# Nanobody substitutions against a C39 family peptidase

The target is a C39 family peptidase from Bacillaceae, possibly one domain of a larger protein. The binding site consists mostly of loops, with parts of helices and strands, and offers hydrophobic side chains, charged groups and exposed backbone.

Target sequence: MAKEIKRDPTPFKKVNGKIFFGNPYDGFVGDMYSLKTPGYGVYHGPLAELAKKYIPNRVTDMTGSEFNDILYPVSEGRPVLVIHNSWFKELPDSQFQTWHTPTGKVKITMREHAVLITGYDEKYVYFNDPLANLKNRKVDNKDFIEGWVQMGSQAISYVNS

Starting nanobody: EVKLVESGGGLVQPGGSLRLSCAASGSLSSLNSVGWYRQTPGKQRDLVADITSGDDTDYGDSVKGRFTISRDNTKNTVYLQMNSLKPEDTAVYYCYGKLSFLISYWGQGTQVTVSS

Every structure and binding outcome here is computed, and nothing has been measured. Numbering is sequential along each chain and follows no antibody scheme. Each mutant is made from, and compared with, the incumbent, the best design so far.

## The CDR loops

Carrying S30L, the binder is predicted to bind about as well as the incumbent. In CDR1, S30 hydrogen-bonds to the backbone of target L35, T37 and G39. Leucine gives up those bonds and lies along target residues L35 to P38. Broader packing may offset the lost polar contacts, and the starting design stays.

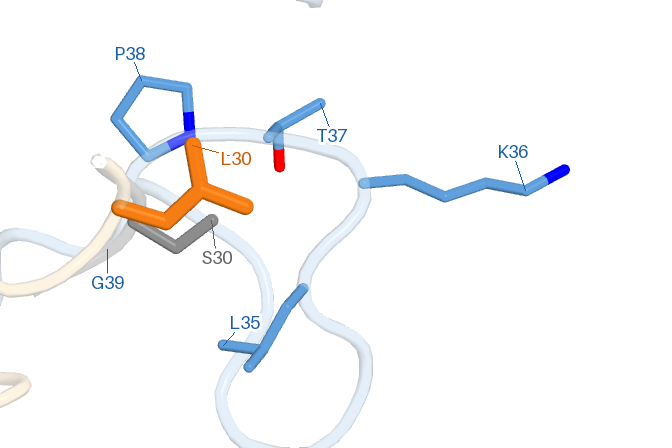
S30L beside target L35 to G39, with the old side chain gray, the new one orange and target residues blue. Only one of the repeated predictions is pictured each time, with dashes for its possible hydrogen bonds; some don't hold up in repeat predictions, and the text doesn't count them.

The modelled interaction between the target and the D50Q+L102Y mutant suffers greatly. In the incumbent, D50 of CDR2 forms a salt bridge with target R111, while L102 of CDR3 rests against target F28 and L47. The mutant cannot be placed reliably on the target, and this pair alone cannot show which substitution is responsible.

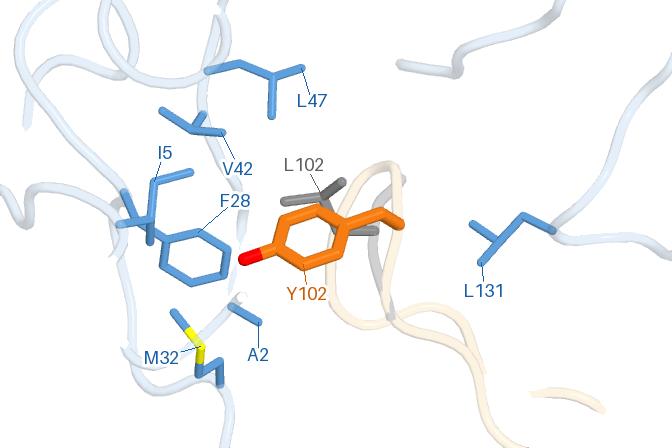
L102Y, overlaid on the incumbent's pose, near target F28, M32, L47 and L131.

With K98H, predicted binding goes up sharply. In CDR3, K98 hydrogen-bonds to target H113 and the backbone of E112, whereas histidine leans on target L131. Elsewhere, binder L47 gains contact with target S86 and W87, and binder N32 with target M110. A compact, largely neutral ring may suit this partly hydrophobic spot better than a charged amine. This mutant becomes the incumbent.

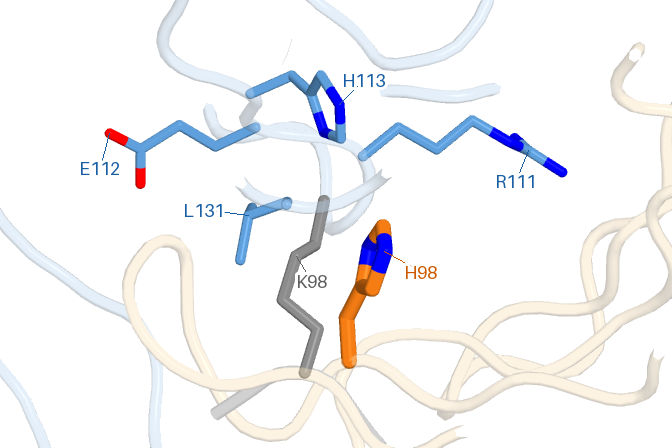
K98H with target R111, E112, H113 and L131.

With D50R, the binder is expected to bind far less tightly. Binder D50 now hydrogen-bonds to target W87 as well as pairing with R111. Arginine would bring a bulky positive group next to that positive target residue, a plausible reason why no dependable pose emerges.

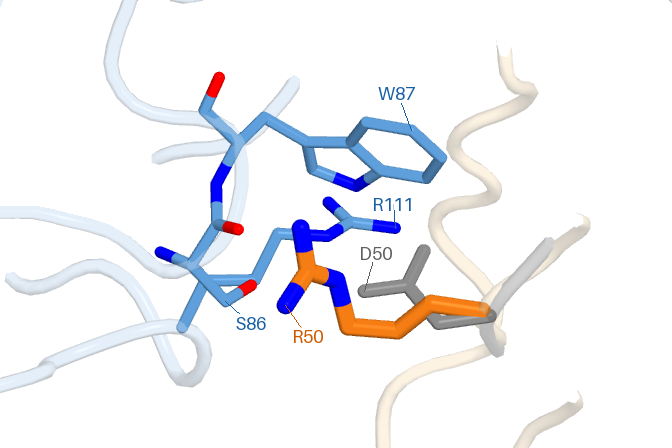
D50R, overlaid on the incumbent's pose, near target S86, W87 and R111.

Carrying L28I+H98K, the binder is predicted to bind far worse than the incumbent. Neither residue at CDR1 position 28 makes lasting contact with the target. The restored lysine recovers its bonds to target E112 and H113 and still touches L131, but binder L47 loses target S86 and W87. Because this mirrors K98H, the reversal is the likelier cause. Extra hydrogen bonds at one position need not improve the whole interface.

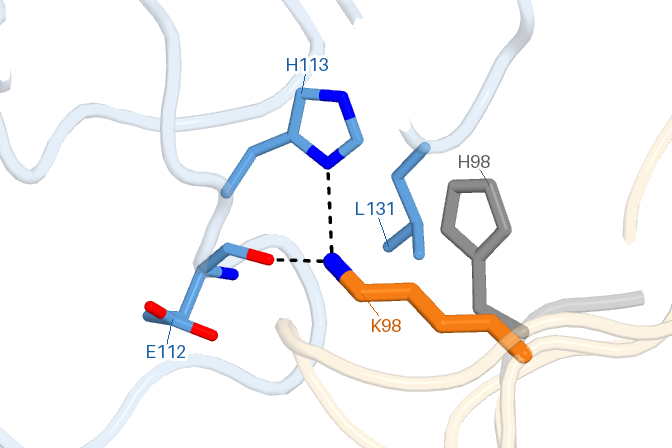
H98K with target E112, H113 and L131.

## CDR2 beside target W87 and Q95

The computed interaction between the target and the D58N mutant benefits. Binder D58 touches target W87 and hydrogen-bonds to Q95; asparagine sits against both without that bond. The backbone of binder T57 now bonds to target Q95, and binder D61 forms a salt bridge with target K89. Removing a charge from this acidic stretch may let it settle more favorably. D58N joins K98H in the incumbent.

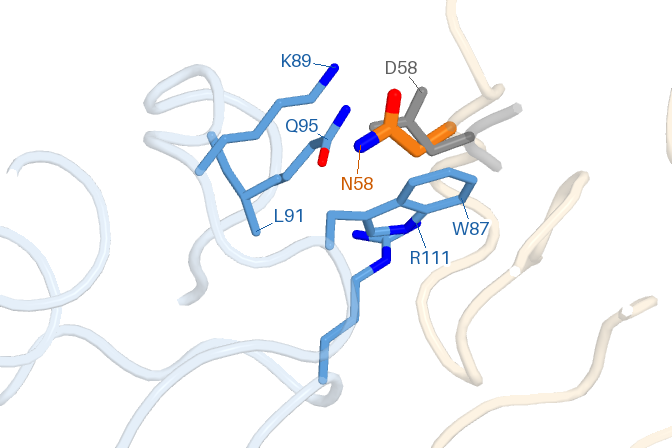
D58N with target W87, K89 and Q95.

## CDR3 and the target loop around M32

With L99K+I103V, predicted binding goes up. Binder L99 touches target Y33 and L35, whereas lysine runs along M32 to L35 and hydrogen-bonds to the backbone of D31, S34 and T37. Lysine suits such a loop because its hydrocarbon stem can pack while its amine reaches backbone carbonyls. Binder V103 keeps isoleucine's contacts with target M32 and Y33. The contacts point to lysine, but the pair does not isolate it, and both substitutions are carried forward.

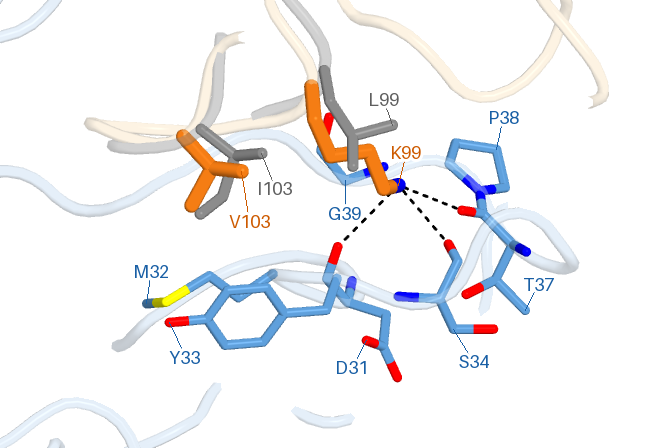
L99K+I103V with target D31, M32, Y33, S34 and T37.

With K99F, the binder is expected to bind less tightly. Phenylalanine covers the same target residues, M32 to L35, but its side chain cannot hydrogen-bond to their loop. Binder S30 and N32 also lose their bonds to target G39 and Y40. This single change suggests that lysine's amine supplies something packing alone does not.

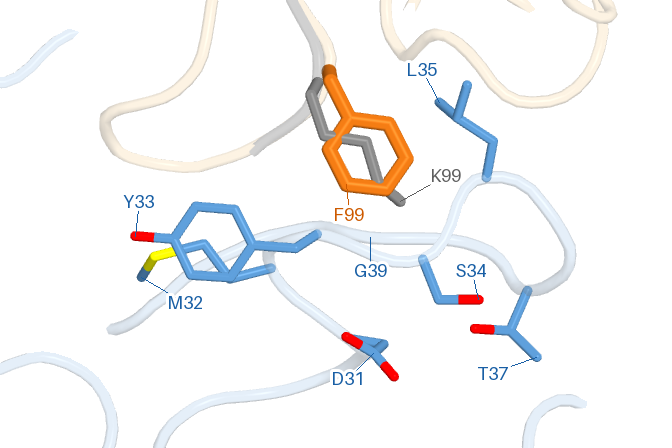
K99F with target D31 to L35 and T37.

## CDR2 around target R111, with CDR3

Carrying D56Q+S100M, the binder is predicted to bind far worse than the incumbent. Binder Q56 keeps aspartate's contacts with target Q95 and R111 and adds bonds to the backbone of S94 and Q95. Binder S100 nestles among target M32, G39 and Y40, bonding to the M32 backbone; methionine loses that bond and reaches target F28. A small polar residue may fit this space better, although the two effects are not separated.

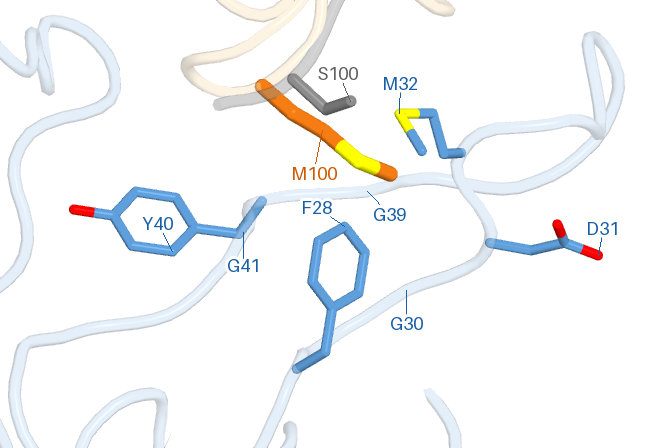
S100M with target F28, M32, G39 and Y40.

The modelled interaction between the target and the D56N mutant is essentially unaffected. Asparagine preserves the contacts with target Q95 and R111 and adds a bond to the S94 backbone, without evident gain. The charge at binder position 56 therefore seems dispensable, which casts more suspicion on S100M in the previous pair. The incumbent keeps D56.

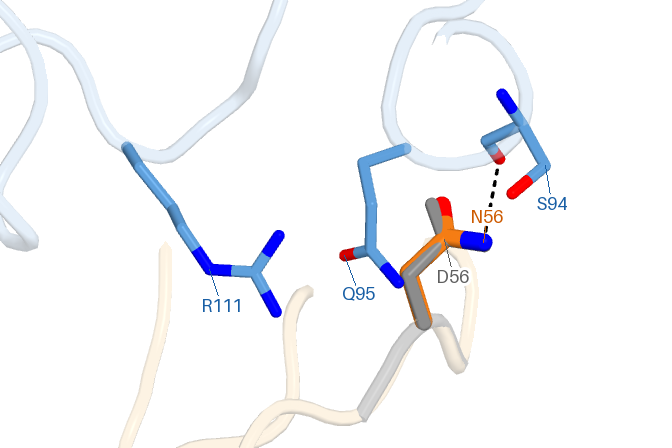
D56N with target S94, Q95 and R111.

With D50N, predicted binding goes down steeply. Asparagine is nearly the shape of aspartate and can still hydrogen-bond, but it cannot form the salt bridge with target R111. The mutant has no reliable placement. The same exchange is tolerated at binder position 56, so the charge seems to matter specifically at 50.

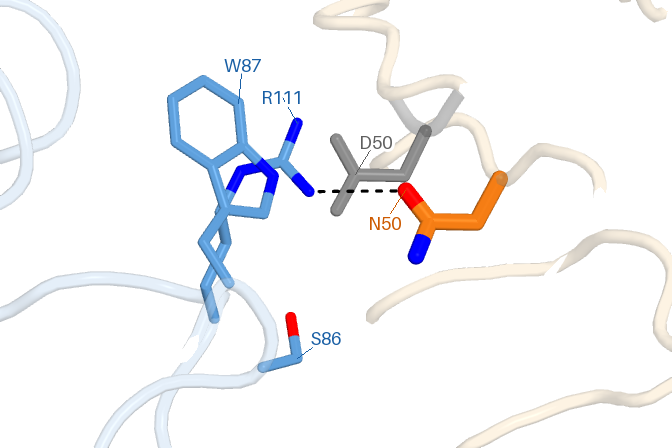
D50N, overlaid on the incumbent's pose, near target S86, W87 and R111.

With D50Q, the binder is expected to bind far less tightly. Glutamine is neutral and longer than the aspartate that engages target W87 and R111, and the pose is again uncertain. Loss of the negative charge is common to every replacement tried here, and could by itself account for the D50Q+L102Y result.

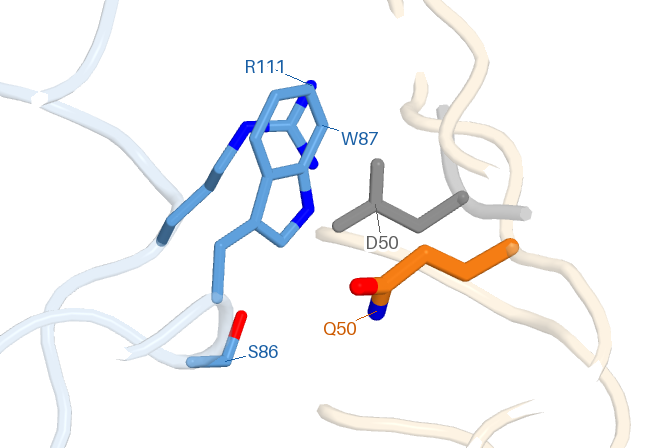
D50Q, overlaid on the incumbent's pose, near target S86, W87 and R111.

## The CDRs around target M110 and other loop residues

Carrying S33D+K99L, the binder is predicted to bind worse than the incumbent. CDR1 position 33 only grazes target M110, as either serine or aspartate. Leucine at binder position 99 still touches target Y33 to L35 but loses lysine's bonds to the loop backbone. That loss agrees with K99F, although a cost from S33D cannot be excluded.

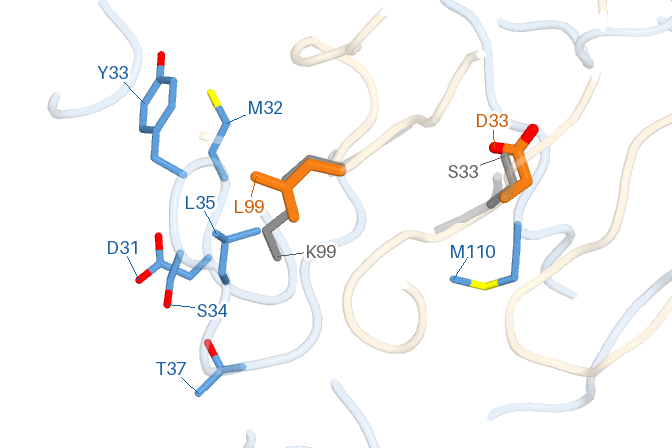
S33D+K99L with target D31 to L35, T37 and M110.

The computed interaction between the target and the T52I+L102Y mutant suffers badly. At binder position 52, isoleucine touches target M110 and R111 just as threonine does. Binder L102 lightly brushes target A114, P130 and L131, whereas tyrosine meets target A2 instead. Binder S30 and T57 also lose their backbone bonds to target G39 and Q95. The larger ring may disturb how CDR3 sits, or threonine's hydroxyl may matter, but neither substitution is tested alone.

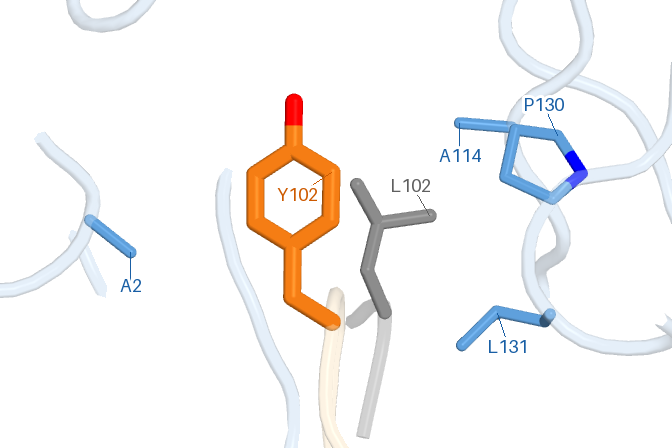
L102Y with target A2, A114, P130 and L131.

With N32F, predicted binding goes down. In CDR1, N32 lies against target Y40 and M110 and hydrogen-bonds to the Y40 backbone. Phenylalanine keeps both neighbors but loses the bond, and binder S30 and S100 lose contact with target G39. As at binder position 99, an aromatic ring seems a poor exchange for a polar group that engages backbone.

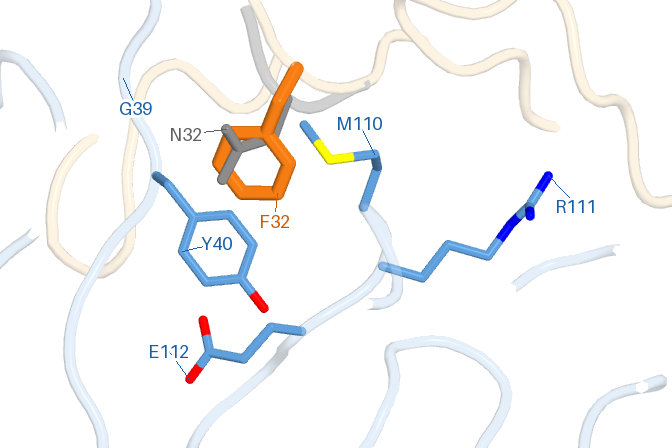
N32F with target G39, Y40 and M110.

## The whole interface

The best design carries K98H+D58N+L99K+I103V. It is predicted to bind far better than the starting nanobody, and its interface is modelled with confidence.

Final sequence: EVKLVESGGGLVQPGGSLRLSCAASGSLSSLNSVGWYRQTPGKQRDLVADITSGDDTNYGDSVKGRFTISRDNTKNTVYLQMNSLKPEDTAVYYCYGHKSFLVSYWGQGTQVTVSS

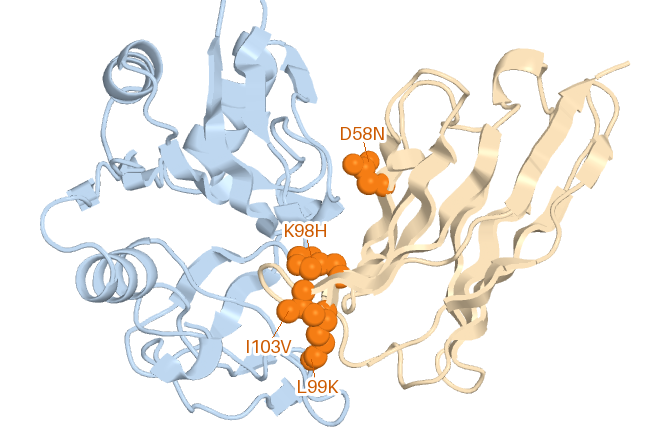
The final complex, with the target pale blue, the binder pale orange and side chains that differ from the start as orange spheres.

Against this target, the predictions favor aspartate at binder position 50, facing target W87 and R111, and histidine over lysine at 98, beside target L131. They favor neutral asparagine at binder position 58, while 56 accepts aspartate or asparagine. Along the target loop from D31 to Y40, they favor binder side chains that hydrogen-bond to backbone: lysine at 99, asparagine at 32 and, less certainly, serine at 100. Binder F101 and V103 supply hydrophobic contact, though their individual contributions are untested.

The changes to avoid are removing or reversing the charge at binder position 50 and replacing the polar groups at 32 or 99 with hydrophobic bulk. Methionine at 100 and tyrosine at 102 also deserve caution, although the predictions against them come only from paired substitutions.